User: Here is the target, a bacterial cysteine methyltransferase: MIARELILETVMRIPEGRVATYGQVARAAGLPGRARLVGKSLRGLGAESIVPWQRVLGAGGRISIPDAQTARLQRDLLQDEGVRFSGKRVLLAGQLWDEGLDD

And here is the starting nanobody: EVQLVESGGGLVQPGGSLRLSCTASGMISDINLMGWYRQAPGNQRELAATIFSSGTPFYADSVKGRFTISRDKNTVYLQMNSLKPEDTAVYYCHLFEFGIGVPALHYWGQGTQVTVSS

This is the structural model for those sequences.
């Protein structure tokens, strides 16, 4: 199984209204330490993607996408899902996906 | 160029069953999703079920336990059981390809009417 497919399938499991960090997705996909590969695997999916790439965030709830238009899209999609923000960051408490957590 | 050929659909009574199929032809990426969206009159098109090229399925909550999606290479099947009037819609076969260095691509079938009425 190709690593990108494992990552995409893992992201598909993140419920609406929940979020995960890149490292958390990597761990849940069985690829611990591969947070950068998660980011690479999710590029180019767009606003109509079946795979909910918008639910994946940087550490501390940061929208880490450098492209301003895509970063705004991520914020808009998350707000449409009822995900709560504090300033520029998503509030992780109470909204974090429960798989792939680091102990 | 990718083409999607759908079959199945029709008129059925509540509680009945239908089976849809869709075959994708042309040059198709190794990693993709195939499945169905549906659109009822006056509503937005919504995902009903999709399945990865690996065979891992995903379902909308509204169809879980009643619909089963399965796949043999580039042919995908949707078994629709315990049909309800709320399932009445046009069902569009959908292929979602994950690009490498390019944006993801969407391909759509012509749509197949499913009508559930007494």
């Amino acid at each position: 199984m190709i690593a990108r497919e494992l990552i995409l399938e893992t992201v598909m499991r993140i419920p609406e209204g929940r979020v995960a960090t890149y490292g958390q997705v990597a761990r849940a996909a069985g690829l611990p330490g591969r947070a950068r590969l998660v980011g690479k695997s999710l590029r180019g999916l767009g606003a109509e993607s079946i795979v909910p790439w918008q639910r994946v965030l940087g550490a501390g709830g940061r929208i880490s996408i450098p492209d301003a238009q895509t970063a705004r899209l991520q914020r808009d999609l998350l707000q449409d899902e009822g995900v709560r923000f504090s300033g520029k960051r998503v509030l992780l408490a109470g909204q974090l996906w429960d798989e792939g957590l680091d102990d | 160029e990718v083409q999607l050929v759908e079959s199945g659909g029709g008129l059925v009574q509540p509680g009945g069953s239908l089976r849809l199929s869709c075959t994708a032809s042309g040059m198709i990426s190794d990693i993709n999703l195939m499945g169905w969206y549906r659109q009822a009159p006056g509503n937005q098109r919504e995902l009903a079920a999709t399945i990865f090229s690996s065979g891992t399925p995903f379902y909308a909550d509204s169809v879980k336990g009643r619909f089963t999606i399965s796949r043999d290479k580039n042919t995908v099947y949707l078994q629709m059981n315990s049909l309800k009037p709320e399932d009445t819609a046009v069902y569009y076969c959908h292929l979602f390809e994950f690009g490498i260095g390019v944006p993801a691509l969407h391909y759509w079938g012509q749509g197949t009417q499913v009508t559930v009425s007494s």

Where does it sit?

Reply: It covers the target's helical residues R4, E5, L8, E9 and M12, and loop residues M1, G44, L45 and E48 to V51. Numbering runs sequentially along each chain rather than by an antibody scheme. All structures and outcomes here are computed predictions, untested by experiment.

User: What does S54T+H106N do to the binder?

Reply: S54 in CDR2 hydrogen-bonds to the target's E5 and E9, and H106 in CDR3 rests on its E48. The predicted effect is neutral, so the starting design stays. T54 keeps the E9 bond, probably because it still offers a hydroxyl, while N106 hardly reaches E48.

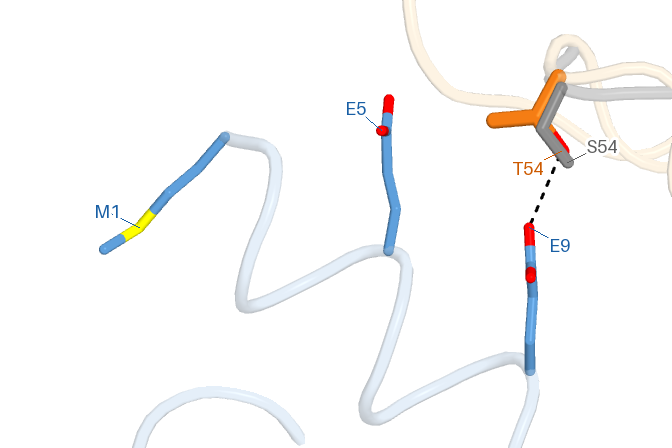
S54T beside target M1, E5 and E9, with the old side chain gray, the new one orange and target residues blue. The close-ups each come from a single predicted structure, whose polar contacts are dashed; a bond that most other predictions lack is treated as absent in the text.

User: And H106Q, at that same histidine against the target's E48?

Reply: It ranks higher and becomes the best design so far. Q106 only grazes E48, though binder I31 and S54 pick up contacts with target R4 and M1. These small shifts don't clearly explain the gain.

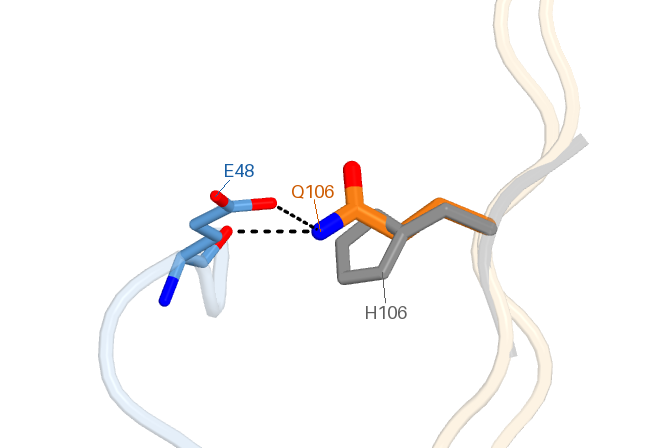
H106Q beside target E48.

User: How about I31Y+F96E?

Reply: I31 in CDR1 lies against the target's I2, R4 and E5, and F96 in CDR3 against its L45, S49 and I50. The modelled interface improves, and both changes carry forward. Y31 hydrogen-bonds to E9, while E96 bonds to S49 and the I50 backbone. Giving these polar groups partners may outweigh the bonds that binder S53 and S54 lose to E5, but neither change can be credited alone.

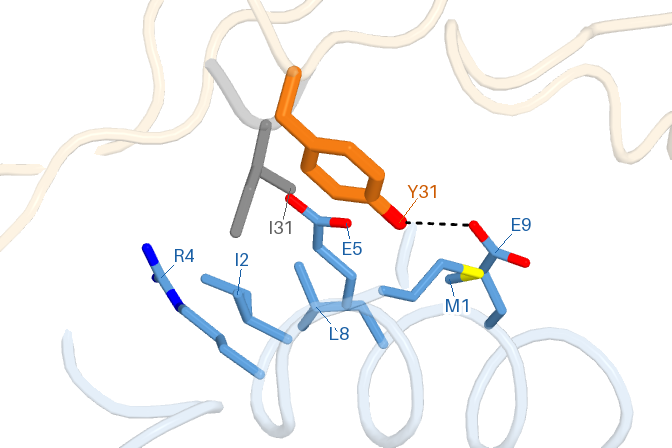
I31Y with target residues including R4, E5 and E9.

User: What happens with V102T?

Reply: V102 in CDR3 just brushes the target's G44. Predicted binding is unchanged, and valine stays. T102 has no lasting target contact, so this position seems peripheral.

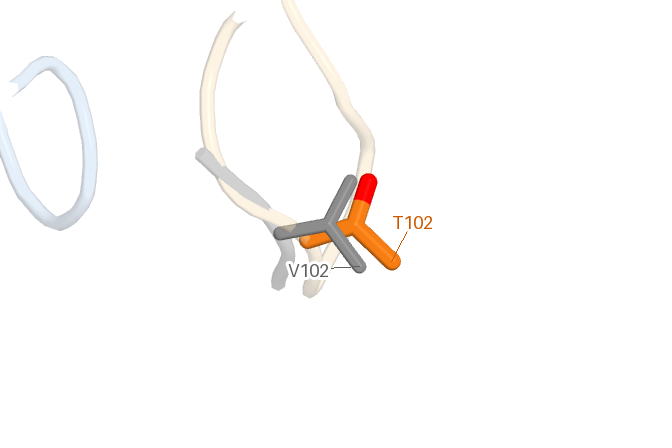
V102T, with no target residue close enough to draw.

User: And Y31R+F98W?

Reply: Y31 touches the target's E5 and bonds to E9, while F98 in CDR3 sits against its L8, L45 and V51. The pair ranks level with the best design so far and is not kept. R31 trades the E9 bond for a salt bridge with E5, and W98 reaches R4 but leaves V51. Gains and losses may cancel.

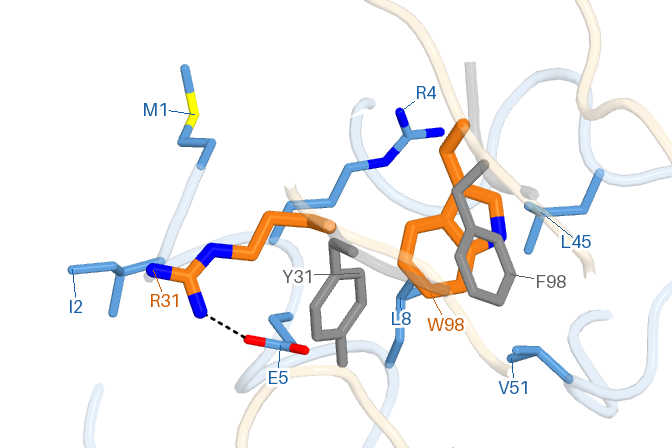
Y31R+F98W with target residues including R4, E5, L8 and V51.

User: What about I100D?

Reply: I100 in CDR3 grazes the target's R4. The modelled interface holds steady, so the change is set aside. Aspartate could complement arginine's charge, but here it stays at the fringe of R4 too.

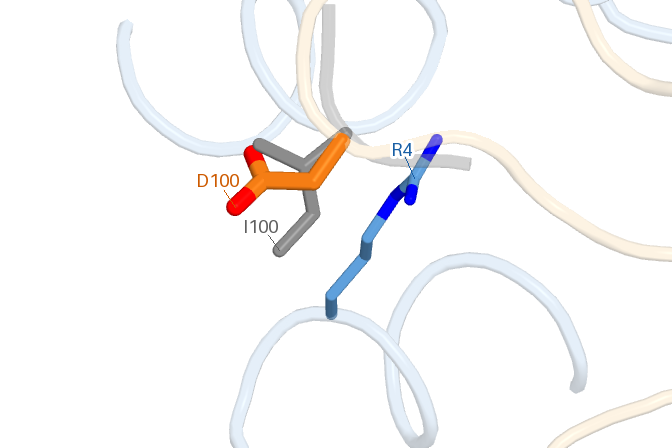
I100D beside target R4.

User: How does S54Y+F58Y fare?

Reply: In CDR2, S54 bonds to the target's E9 and F58 leans on its M12. The pair is predicted to diminish binding sharply. Both tyrosines make hydrogen bonds to the helix, yet binder Y31 loses its bond to E9. Crowding around that glutamate is a possible cause.

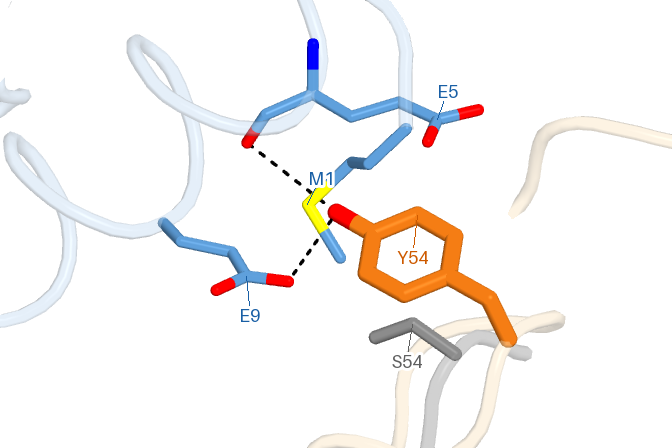
S54Y beside target M1, E5 and E9.

User: What does T50R+I100L do?

Reply: The binder's T50, in CDR2, touches the target's I50, and binder I100 skims target R4. This round ranks far lower, and no reliable pose emerges. A long, charged arginine probably suits that hydrophobic contact poorly, though the changes are not tested separately.

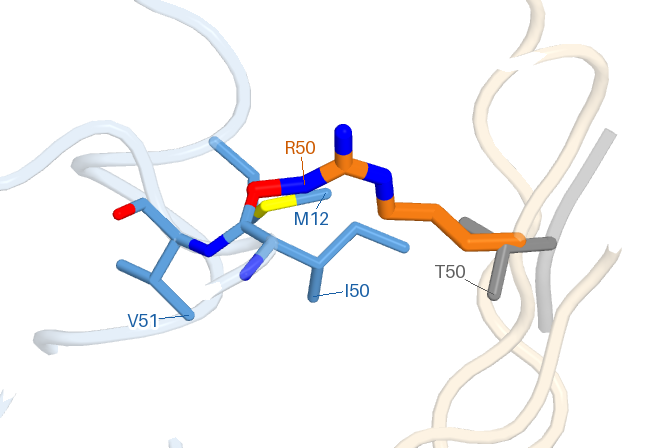
T50R near target M12, I50 and V51.

User: And F98L+I100D?

Reply: F98 contacts the target's L8, L45 and V51, with I100 at the edge of its R4. Together the changes are predicted to boost binding, giving a new best design so far. L98 retains L8 and V51, and its backbone bonds to R4. D100 now rests against R4, and binder Y31 reaches L8. Since I100D alone was neutral, leucine's more compact fit probably matters, alone or together with the aspartate.

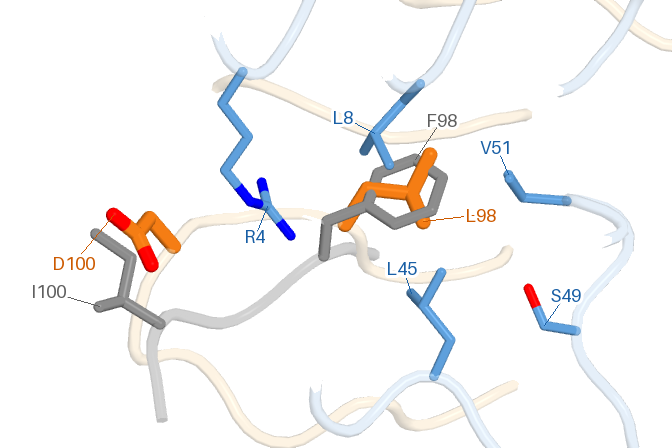
F98L+I100D with target R4, L8, L45, S49 and V51.

User: What if that leucine, against the target's L8 and V51, changes by L98Y?

Reply: The predicted effect is negative, so leucine stays. Y98 gains a hydrogen bond to target E5 but leaves V51, while binder Y31 loses L8 and E9, and D100 loses R4. The larger, more polar side chain seems to unsettle its neighbours.

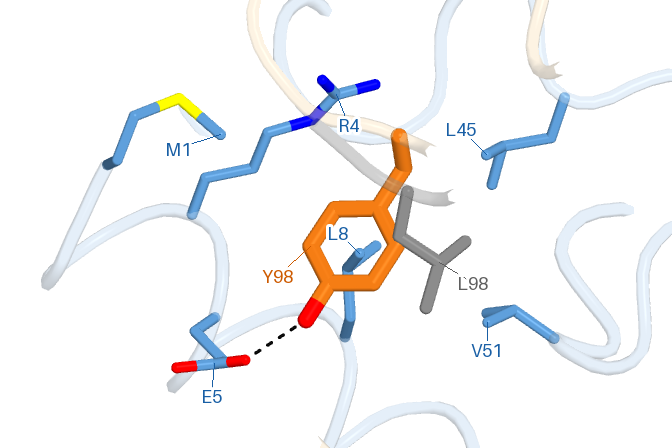
L98Y with target residues including R4, E5, L8 and V51.

User: How about T56N+H94Y?

Reply: T56 in CDR2 bonds to the target's E9, and H94 in CDR3 touches its I50. The ranking barely moves, and neither change is kept. Both contacts survive. Y94 bonds to the E48 backbone as binder Q106 loses its own bond there, which looks like an even exchange.

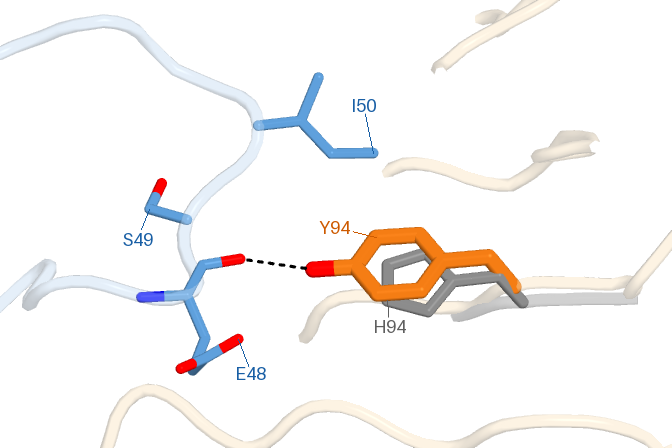
H94Y beside target E48, S49 and I50.

User: And Y31F+L33F?

Reply: Y31 lies on the target's E5 and L8 and bonds to E9, while L33, also in CDR1, meets its I50. The modelled interface deteriorates severely, leaving no dependable pose. F31 lacks the hydroxyl for E9, and F33 may be too bulky beside I50. Either could be responsible.

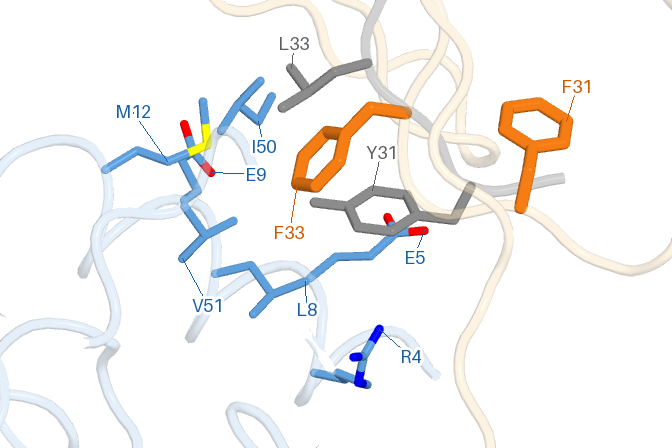
Y31F+L33F with target residues including E5, L8, E9 and I50.

User: What comes of S54N+F58I?

Reply: S54 bonds to the target's E9, and F58 covers its M12. The predicted effect is strongly negative. N54 and I58 keep those contacts, but binder T56 loses its E9 bond. The contacts hardly account for so large a drop, though both rounds that alter 54 and 58 together fare poorly.

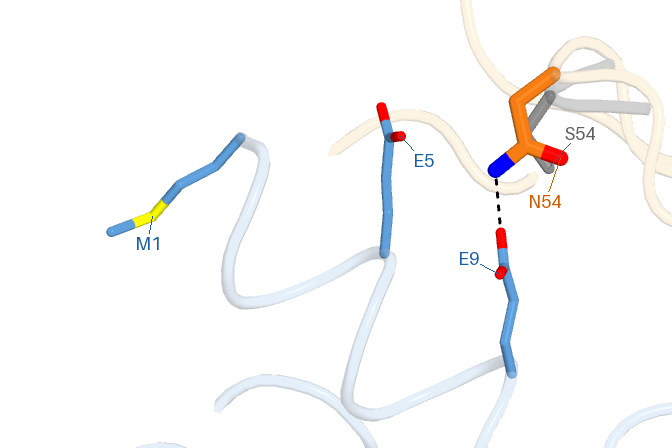
S54N beside target M1, E5 and E9.

User: What about E96P?

Reply: E96 bonds to the target's S49 and the backbone of its I50. Proline ranks much lower, with no trustworthy placement of the binder. Its side chain cannot make those bonds, and its ring restricts the backbone. Phenylalanine held a pose here without them, so distortion of CDR3 is a likely factor.

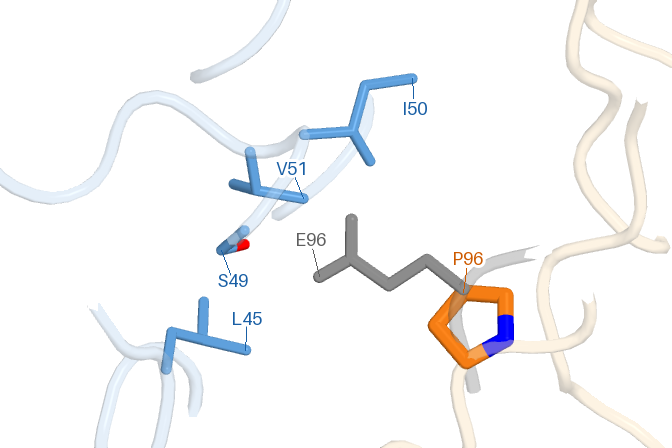
E96P near target L45, S49, I50 and V51.

User: And F52R+G99D?

Reply: F52 in CDR2 lies across the target's E9 and M12, and G99 in CDR3 grazes its R4. Predicted binding is greatly diminished, and the pose becomes uncertain. Each new charge has an opposite one nearby, but losing the aromatic ring or glycine's flexibility may cost more.

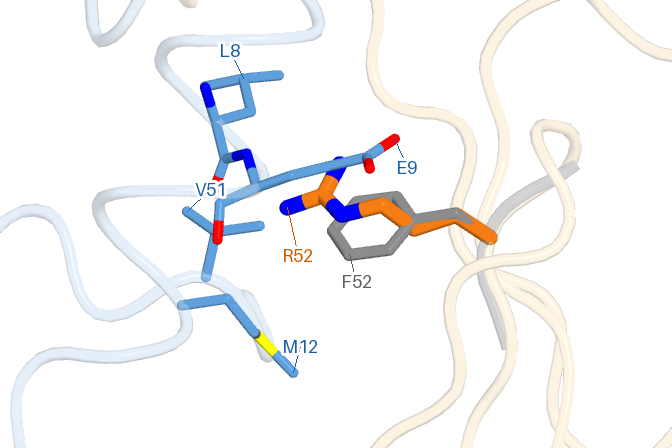
F52R laid onto the earlier design's pose, with target L8, E9, M12 and V51.

User: What does F52M do to that same ring on the target's E9 and M12?

Reply: The modelled interface deteriorates markedly. M52 touches E9 but not M12, while binder Y31 loses its E9 bond and D100 its R4 contact. Hydrophobicity alone seems insufficient, and the flat ring probably helps seat the binder on the helix.

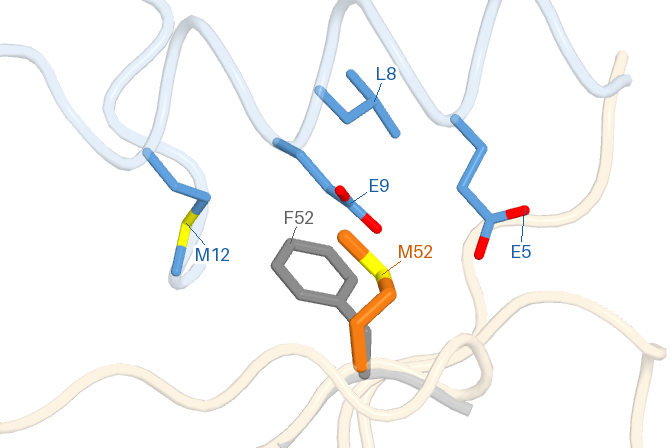
F52M beside target E5, L8, E9 and M12.

User: How does L33G+L98T do?

Reply: L33 touches the target's I50, while L98 contacts its L8 and V51 and bonds to R4 through the backbone. The pair ranks far lower. The pose shifts, G33 and T98 scarcely reach the target, and binder Y31 loses E5, L8 and E9. Shrinking both leucines probably removes too much hydrophobic support.

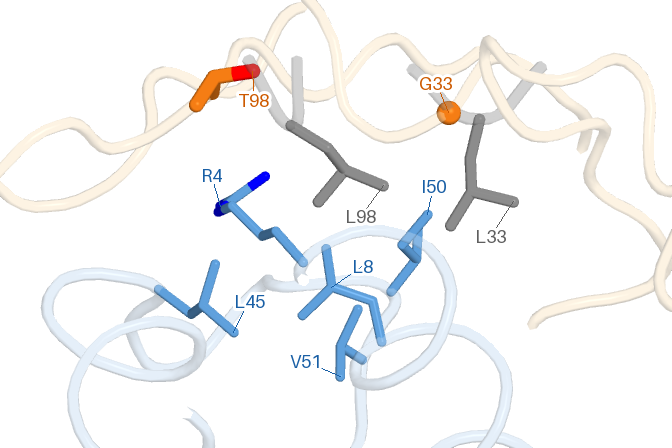
L33G+L98T with target R4, L8, L45, I50 and V51.

User: Which design is best overall?

Reply: The one carrying I31Y+F96E+F98L+I100D+H106Q, which ranks far higher than the start and has a confidently predicted interface: EVQLVESGGGLVQPGGSLRLSCTASGMISDYNLMGWYRQAPGNQRELAATIFSSGTPFYADSVKGRFTISRDKNTVYLQMNSLKPEDTAVYYCHLEELGDGVPALQYWGQGTQVTVSS

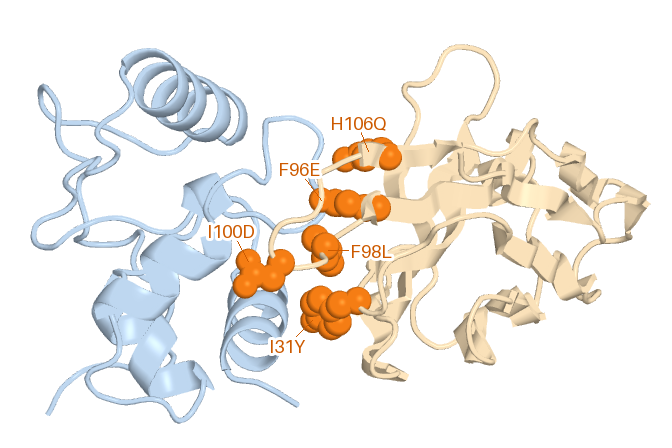
The final complex, with the target pale blue, the binder pale orange and changed side chains as orange spheres.

User: So what does this target want from a binder?

Reply: On the target's helix, the predictions favor hydrogen-bond donors around E9, supplied by binder Y31, S54 and T56, and the rings of F52 and F58 over M12. They favor a medium-sized hydrophobic residue, L98, against target L8 and V51, with D100 beside R4.

On the target's loop, they favor surrounding I50 with binder L33, T50, H94 and the framework residues Y37 and L47. Polar side chains suit its edge, where E96 bonds to S49 and the I50 backbone, and Q106 to the E48 backbone.

They disfavor losing the ring at binder position 52, proline at 96 and tyrosine at 98. Paired changes also caution against arginine at 50, resizing L33, or altering 54 and 58 together. An added hydrogen bond seems worth little if it displaces the contacts around it.